# Working through an antibody Fv interface against NEQ431

The starting design was an antibody Fv that sat on UPF0215 protein NEQ431 from Nanoarchaeum equitans. Its long CDR-H3 reached in among the target's loops, with the other heavy loops and the light chain alongside.

Target sequence: MKKFARFIGIDDGYFVRNVHKKTKLIGAITKHTILDGVLSREITIDGDDVSEKIIDMIKNSNHYYQIRGIILYGITFAGFNIADVELIYKNLGLPIIIVMERPPKDIFYKAIEKYKPNGIELIKKAGPIYKTKTPFGYTYYQVYGIDKDTASNIINNLAIVSKIPEPARVAHMIARGVTKGDSSKPRAGGDSNPGPAG

Starting design: VH: QVQLQESGPGLVKPSETLSLTCTVSGGSISDYYVHWVRQAPGKGLEWLGVIYYEGSTDYNTPFTSRLTISVDTSKNQFSLKLSSVTAADTAVYYCARDETVKEYGSGYIWEGYFDYWGQGTLVTVSS VL: EIVLTQSPDFQSVTPKEKVTITCRASQSIGSYIHWYQQKPDQSPKLLIKYASESFSGIPSRFSGSGSGTDFTLTINSLEAEDAATYYCQQSNSWPYTFGQGTKLEIK

Predicted structure:
Amino acid sequence: MKKFARFIGIDDGYFVRNVHKKTKLIGAITKHTILDGVLSREITIDGDDVSEKIIDMIKNSNHYYQIRGIILYGITFAGFNIADVELIYKNLGLPIIIVMERPPKDIFYKAIEKYKPNGIELIKKAGPIYKTKTPFGYTYYQVYGIDKDTASNIINNLAIVSKIPEPARVAHMIARGVTKGDSSKPRAGGDSNPGPAG
Amino acid sequence: QVQLQESGPGLVKPSETLSLTCTVSGGSISDYYVHWVRQAPGKGLEWLGVIYYEGSTDYNTPFTSRLTISVDTSKNQFSLKLSSVTAADTAVYYCARDETVKEYGSGYIWEGYFDYWGQGTLVTVSS
Amino acid sequence: EIVLTQSPDFQSVTPKEKVTITCRASQSIGSYIHWYQQKPDQSPKLLIKYASESFSGIPSRFSGSGSGTDFTLTINSLEAEDAATYYCQQSNSWPYTFGQGTKLEIK
């Protein structure tokens, strides 16, 4: 991918289920690894609106025609609000890369089956999980509208301080910062593995 | 810092209900899940169950009919009740903290390790 | 239910020696294994998370490795204070399960 290509990283903010009804959805637009813009919307906790909010946020931005790809920090947002990568791709014409630190546990799939069973189809649309080695460890990812080797190169070009690419890492930091007041994860009594933001 | 402390009676008669409380201080309970783990004298660790901050639970299969875990968010307290106890339920009971982590998206995925443990409380089931 | 089998059950070791403890899962659990140390009359203490990630404040002589079904905890230069029982624990599936434990004694 070109050195000057713009990407948008997308993540949601902090929330407490049964207390909050909505949380923030943040889009961090980078030119390569340099932050170039920030977009925001609200999404419904455990709702069905994240795909429409991603589409609206990007399509109505001043950056739409400059963005070359979407980097989602996971496929779930605000609990069980699950991105429909097919719908997003059809409406925006932009390749999608879903990044994660680790492959999902069996517990995750059991929770979807129990609490959001119609989300299983949306997860299947995202296809198989690949991994790529970065200087910071293995990054796990899925692709839609782009081949896995091109996506691997994008991840490695944009992963400069952690195995999570900068657009998604910065979106996470902003989302947590504006919703919880601090982008840092609380200390776990000597945790040597920093959270996604660090 | 987060601290957990178990409390409750150390002696329970057979067929009665074992009742324990875990008090959590130093953090928001919405960022953590509390698990209960026990250890019979001279034996290994046995996971009993977990409670989520919204009050739902997952229990280890042998305990589903006898175990109740609950939360009182106004007191930052978690409770364990185990009914119809026998001598086999004699153990040290721990509460332990499990953090939320962003693994495949937002918020409801666990780290899966216990970074803080209570000191444990011995419960003896005896006539 | 995922069964974790540790080896050995017991080992008497000399200070400064390298100690290896293994944990085998009955099915693949990726890297969702964690290691604890428990000294007599104390609560378990987290050493290693996610197979190989050292928890903060843990001496560098403790390390972990493995993925899938076979996992190892290594103590590279045993100290007297390391006399304890060691447990592996998986978090891939409910119920969470522990290995049966490995007791290390000095000498």

Nothing here was measured: the structures were predicted, and every binding outcome was inferred from them. Numbering is sequential along each chain.

In CDR-H3, heavy K102 formed salt bridges with target D11 and D12, heavy Y104 nestled against target I75, M100, P104 and F108, and heavy S106 hydrogen-bonded to target D12 and the T76 loop. Light Y32, Y50 and E53 gathered around target R102, while light W94 and Y96 covered target I107. Each step began from the best design so far, called the working design.

## Step 1: Light Y50E and S93Q

As a result of light Y50E and S93Q, predicted affinity fell sharply. Light Y50 had rested against target R102, while light S93 only grazed target D106 and I107. The variant could not be placed reliably, so its new contacts were unknown. Glutamate may have been a poor substitute for a ring lying against arginine, but neither change was tested alone. Both were dropped.

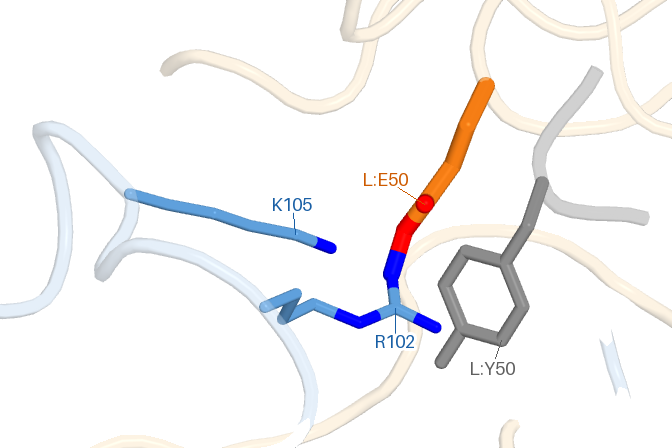
Light Y50E near target R102 and K105, with the old side chain gray, the new one orange and target residues blue. These views use one predicted model apiece and draw its polar contacts as dashes; the text counts only contacts that most of the models share.

## Step 2: Heavy E54T and K102R, light Y96F

The variant with heavy E54T, heavy K102R and light Y96F showed far poorer predicted binding and was discarded. In a shifted pose, heavy R102 lacked lysine's salt bridges to target D11 and D12 and lay against target F15, near the like charge of target R17. Heavy T54 and light F96 lost their predecessors' contacts with target N18 and I107, respectively. Trading charge pairing for repulsion was a plausible cause, though not an isolated one.

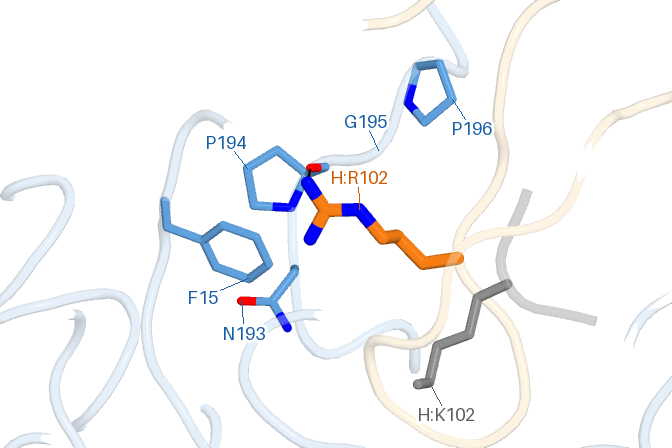
Heavy K102R with target F15, N193, P194, G195 and P196, the old binder overlaid on the new pose.

## Step 3: Heavy E54S and V101T

The binder with heavy E54S and V101T roughly matched the working design in predicted binding. Heavy position 54 exchanged packing against target N18 for a backbone hydrogen bond to it, and heavy position 101 still only brushed target K185. Heavy S106 lost hydrogen bonds to target D12 and A78 without an evident penalty. Neither change was kept.

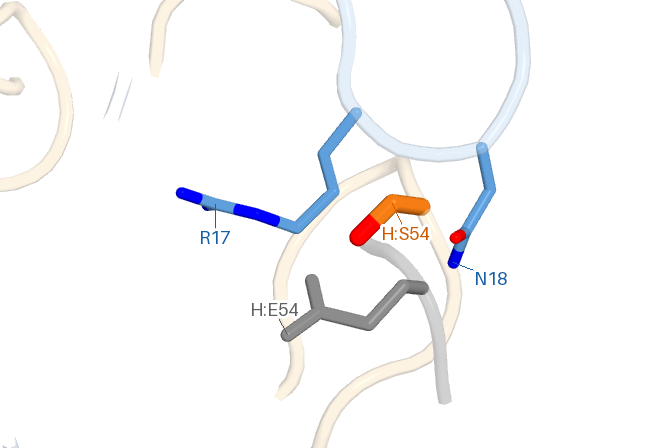
Heavy E54S beside target R17 and N18.

## Step 4: Heavy Y108W and W110F

With heavy Y108W and W110F, predicted affinity increased, and both entered the working design. Heavy Y108 had touched target F15, R17 and G79, whereas the tryptophan packed only against F15. Heavy F110 retained the backbone hydrogen bond to target K105 but lost the packing against target I107. The resized rings may have fitted the loop better, but the contacts did not explain the gain.

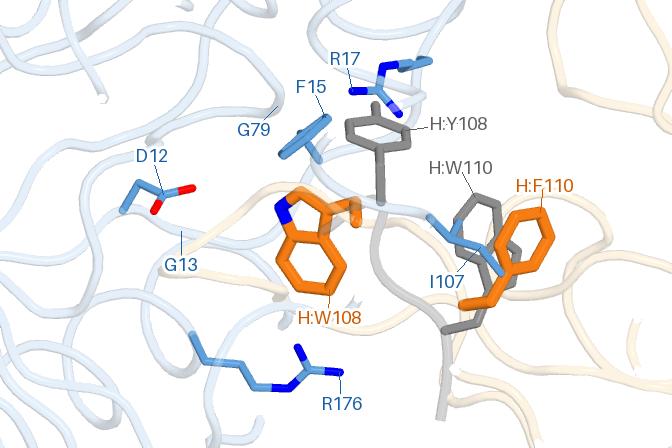
Heavy Y108W and W110F among target D12, G13, F15, R17, G79, I107 and R176.

## Step 5: Heavy E54S, W108L and F110W

The heavy E54S, W108L and F110W variant showed poorer computed binding and was set aside. Heavy L108 left target F15 for I107 and F108, and the restored heavy W110 met target I107 and N193. Heavy position 54, previously free, engaged target P194 and G195 as the pose moved. Losing the aromatic contact with target F15 might have mattered; in any case, the new contacts with the target's C-terminal tail brought no net benefit.

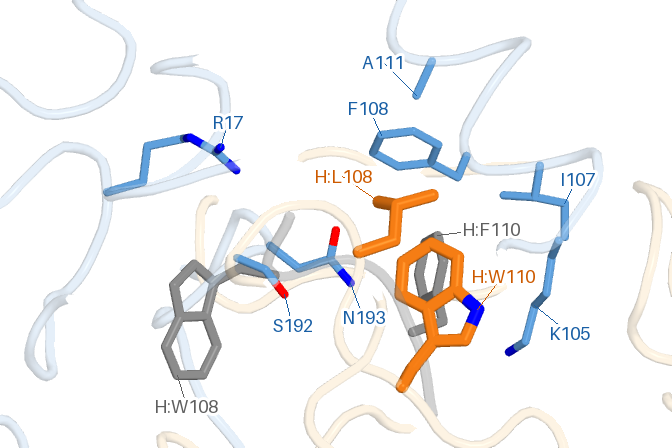
Heavy W108L and F110W with target R17, K105, I107, F108, A111, S192 and N193.

## Step 6: Heavy S30T, E54T and S56D

The binder with heavy S30T, E54T and S56D was predicted to bind about as well as the working design. Heavy T30 stayed against target V16 and added a hydrogen bond to target Y14, and heavy T54 picked up packing with target R17. Heavy D56, however, lost serine's hydrogen bond to target Y115. Gains and losses may have cancelled, and the set was not adopted.

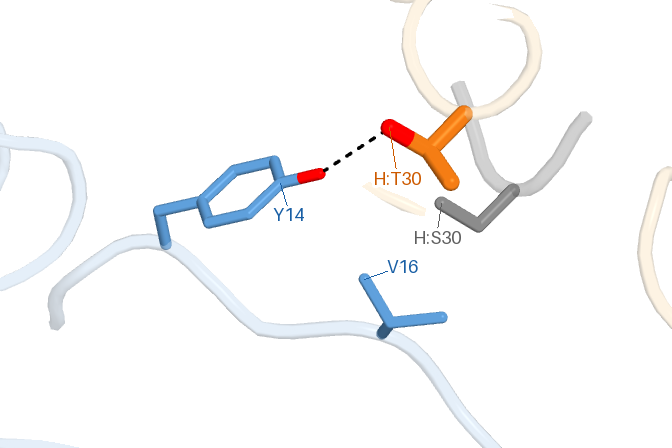
Heavy S30T beside target Y14 and V16.

## Step 7: Heavy S30T and S56D

As a result of heavy S30T and S56D, modelled affinity rose, and both were carried forward. Heavy T30 again added the bond to target Y14 while packing against V16, which suits a side chain bearing both a hydroxyl and a methyl. This time heavy D56 preserved the hydrogen bond to target Y115 and added a salt bridge to target K114.

Only heavy E54 distinguished this variant from the previous one. Here it paired with target R17, which may have helped hold CDR-H2 in position.

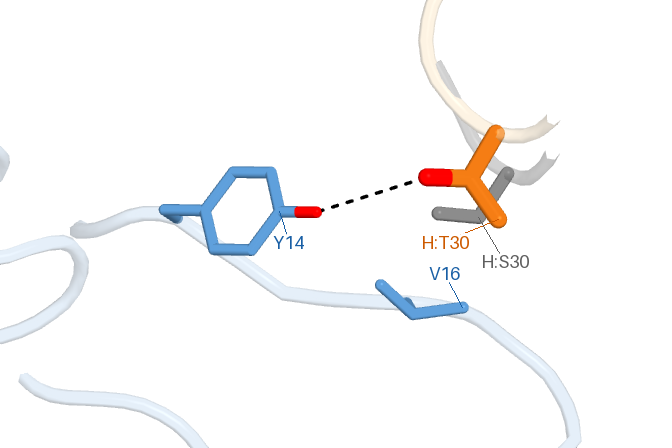
Heavy S30T with target Y14 and V16.

## Step 8: Heavy V50Y, T100E and V101T

The heavy V50Y, T100E and V101T variant showed weaker predicted binding and was dropped. Heavy T100 had skimmed target K185, but the glutamate formed a salt bridge with target R17. Heavy Y50 only just reached target K114 and Y115, and heavy T101 stayed free. The pose shifted, separating heavy K102 from target D11, heavy T30 from target V16 and light Y50 from target R102. The new charge pair may have come at their expense.

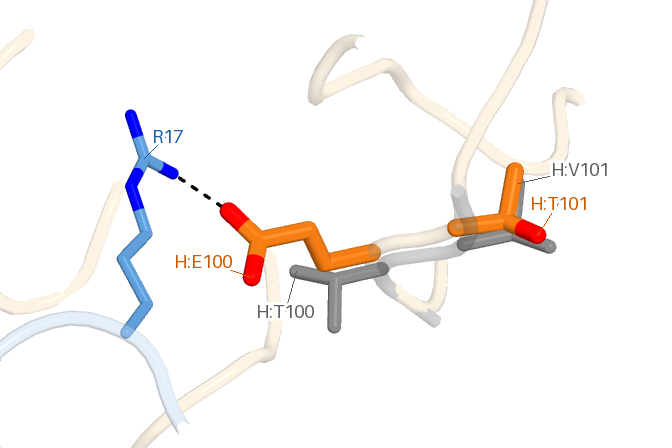
Heavy T100E and V101T with target R17, the old binder overlaid on the new pose.

## Step 9: Heavy D58E and T100E

The binder with heavy D58E and T100E underperformed the working design in predicted binding, so neither was kept. Heavy position 58 had no lasting contact before or after. Heavy E100 again paired with target R17, the pose again moved, and the links from heavy T30 to target V16 and heavy K102 to target D11 again broke. The repetition suggested that reaching for that arginine pulled the Fv out of place.

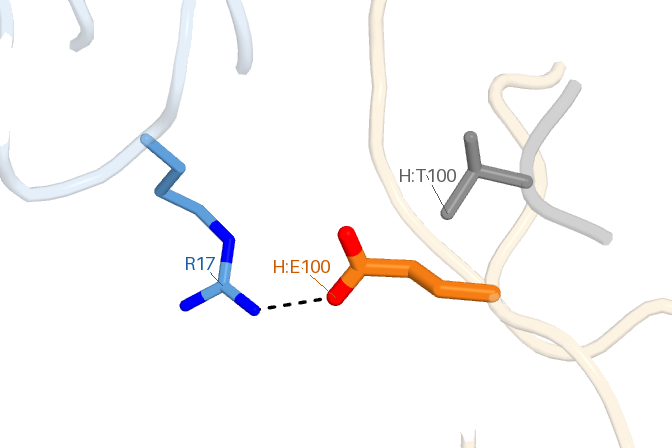
Heavy T100E beside target R17.

## Step 10: Heavy V50Y, E54T, D58E and V101T

With heavy V50Y, E54T, D58E and V101T, predicted affinity increased slightly, and all four joined the working design. Heavy T54 gave up glutamate's salt bridge with target R17, heavy E58 came into glancing contact with target K114, and heavy Y50 and T101 made no consistent contact. None of this accounted for the small gain.

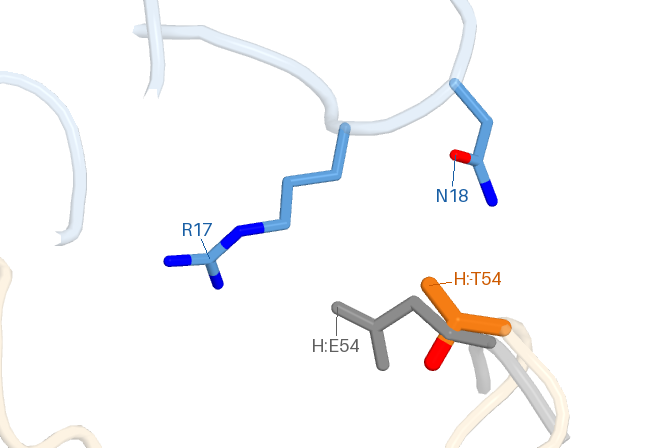
Heavy E54T near target R17 and N18.

## Step 11: Heavy T100E

The heavy T100E variant showed essentially unchanged predicted binding and was not retained. Neither threonine nor glutamate held on to the target here, although heavy E111 gained a salt bridge to target K185. Heavy E100 did not pair with target R17 this time, consistent with its earlier cost depending on the surrounding sequence and pose.

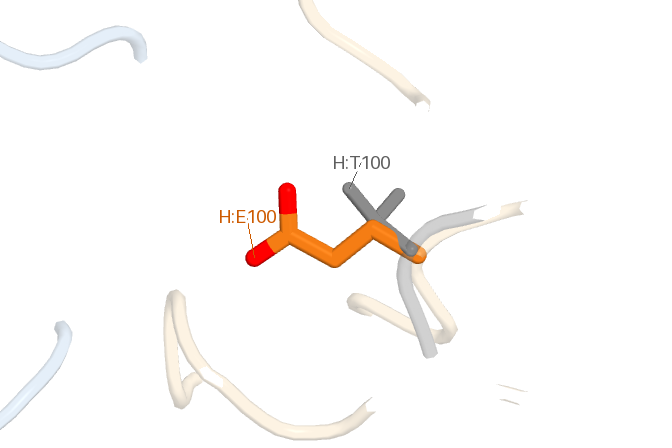
Heavy T100E, with no target residue near enough to draw.

## Step 12: Heavy T100E and Y116S, light Y96F

The binder with heavy T100E, heavy Y116S and light Y96F came out about level in computed affinity, leaving the working design as it was. Both heavy positions had been free; now heavy E100 made a backbone hydrogen bond to target K185 and heavy S116 grazed target G189. Light F96 packed against target I107 as tyrosine had, suggesting that this contact did not need the hydroxyl.

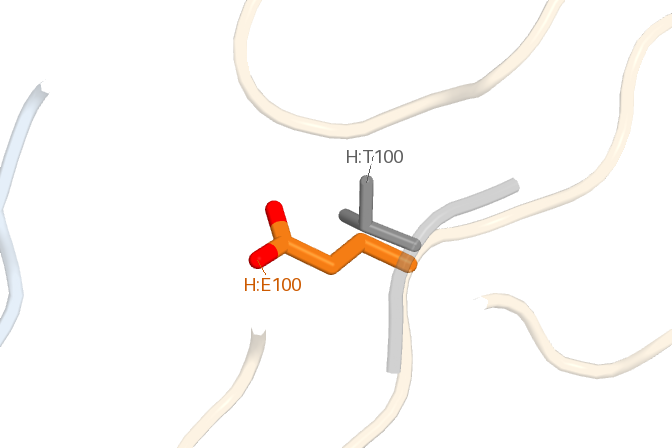
Heavy T100E, without any target residue in drawing range.

## Step 13: Light S93L

After light S93L, predicted affinity held, and the change was not kept. Leucine packed against target D106, which serine had only brushed. The pose shifted, and backbone hydrogen bonds from heavy S106 to target T76 and heavy E111 to target K105 were lost. A hydrophobic side chain probably had little to gain beside an aspartate.

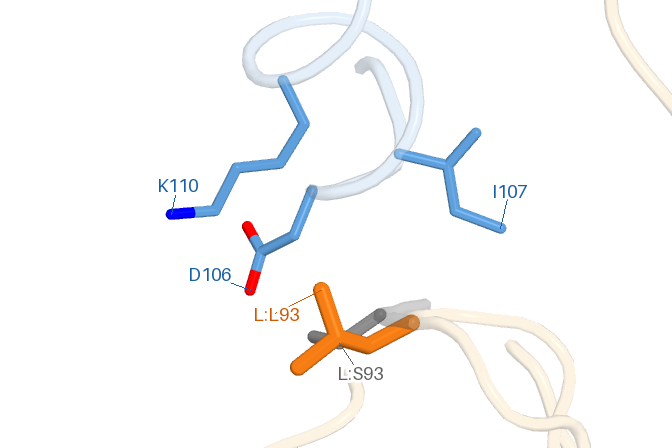
Light S93L near target D106, I107 and K110.

## Step 14: Heavy S106T

The heavy S106T variant showed about the same modelled binding, so serine stayed. Serine had hydrogen-bonded to target D12 and T76 and packed against target F77 and A78. In an altered pose, threonine lay against target T76, G79 and F80 and made a backbone hydrogen bond to target R17. These contacts, with a new salt bridge from heavy E58 to target K114, may have offset the losses.

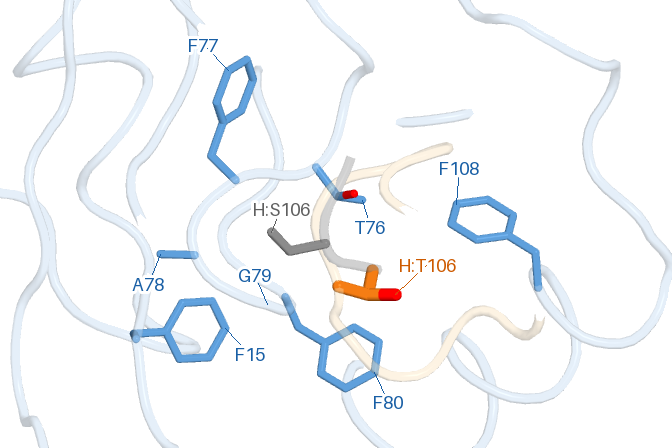
Heavy S106T among target F15, T76, F77, A78, G79, F80 and F108.

## Step 15: Heavy T100E and K102R, light Y96F

The binder with heavy T100E, heavy K102R and light Y96F was predicted to underperform the working design and was dropped. As the pose moved, heavy R102 traded lysine's salt bridge with target D12 for one with D11 and contacted target Y73, H172 and the tail. Heavy E100 made only faint contacts, and light F96 loosened from target I107. Because those two changes had been tolerated in step 12, the bulkier arginine was the likeliest cause, though it was never tested alone.

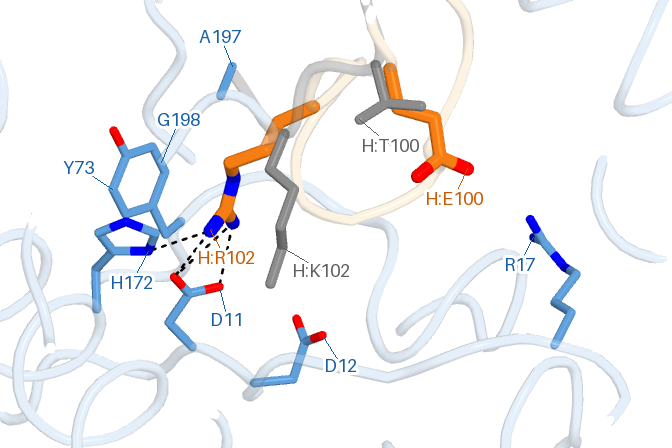
Heavy K102R and T100E with target D11, D12, R17, Y73, H172, A197 and G198.

## The final design

The best design came from step 10 and carried heavy S30T, V50Y, E54T, S56D, D58E, V101T, Y108W and W110F, with the light chain unchanged. It was predicted to bind far better than the start, with a confidently modelled interface.

Final design: VH: QVQLQESGPGLVKPSETLSLTCTVSGGSITDYYVHWVRQAPGKGLEWLGYIYYTGDTEYNTPFTSRLTISVDTSKNQFSLKLSSVTAADTAVYYCARDETTKEYGSGWIFEGYFDYWGQGTLVTVSS VL: EIVLTQSPDFQSVTPKEKVTITCRASQSIGSYIHWYQQKPDQSPKLLIKYASESFSGIPSRFSGSGSGTDFTLTINSLEAEDAATYYCQQSNSWPYTFGQGTKLEIK

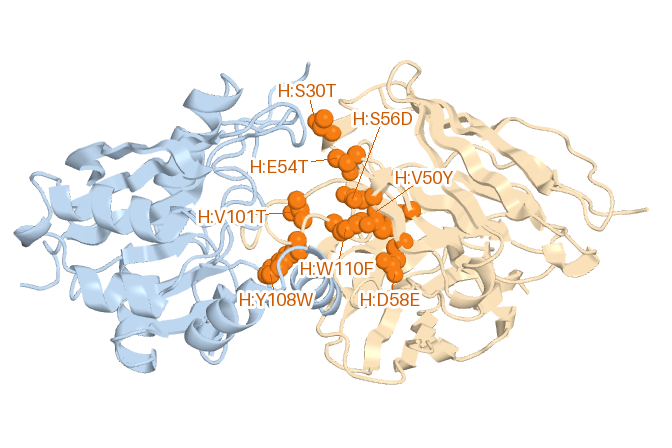
The whole final complex, with the target pale blue, the binder pale orange and side chains that differ from the start as orange spheres.

## What this target wants from a binder

The predictions favored a CDR-H3 with lysine at heavy 102 pairing with target D12, and a small hydroxyl side chain, serine or threonine, at heavy 106 against the target T76 loop. Heavy Y104, never varied, occupied the hydrophobic patch of target I75, M100, P104 and F108. Tryptophan at heavy 108 and phenylalanine at heavy 110 were favored together, as were threonine at heavy 30 beside target V16 and aspartate at heavy 56 near target K114 and Y115.

On the light side, the best model kept light Y32, Y50 and E53 around target R102, light N92 bonded to the backbone of target D106 and I107, and aromatic rings at light 94 and 96 against target I107.

The predictions disfavored combinations containing heavy K102R, the light Y50E and S93Q pair, and the set that put leucine at heavy 108. Glutamate at heavy 100 was neutral at best, and accompanied weaker predicted binding whenever it formed a salt bridge with target R17 in a shifted pose.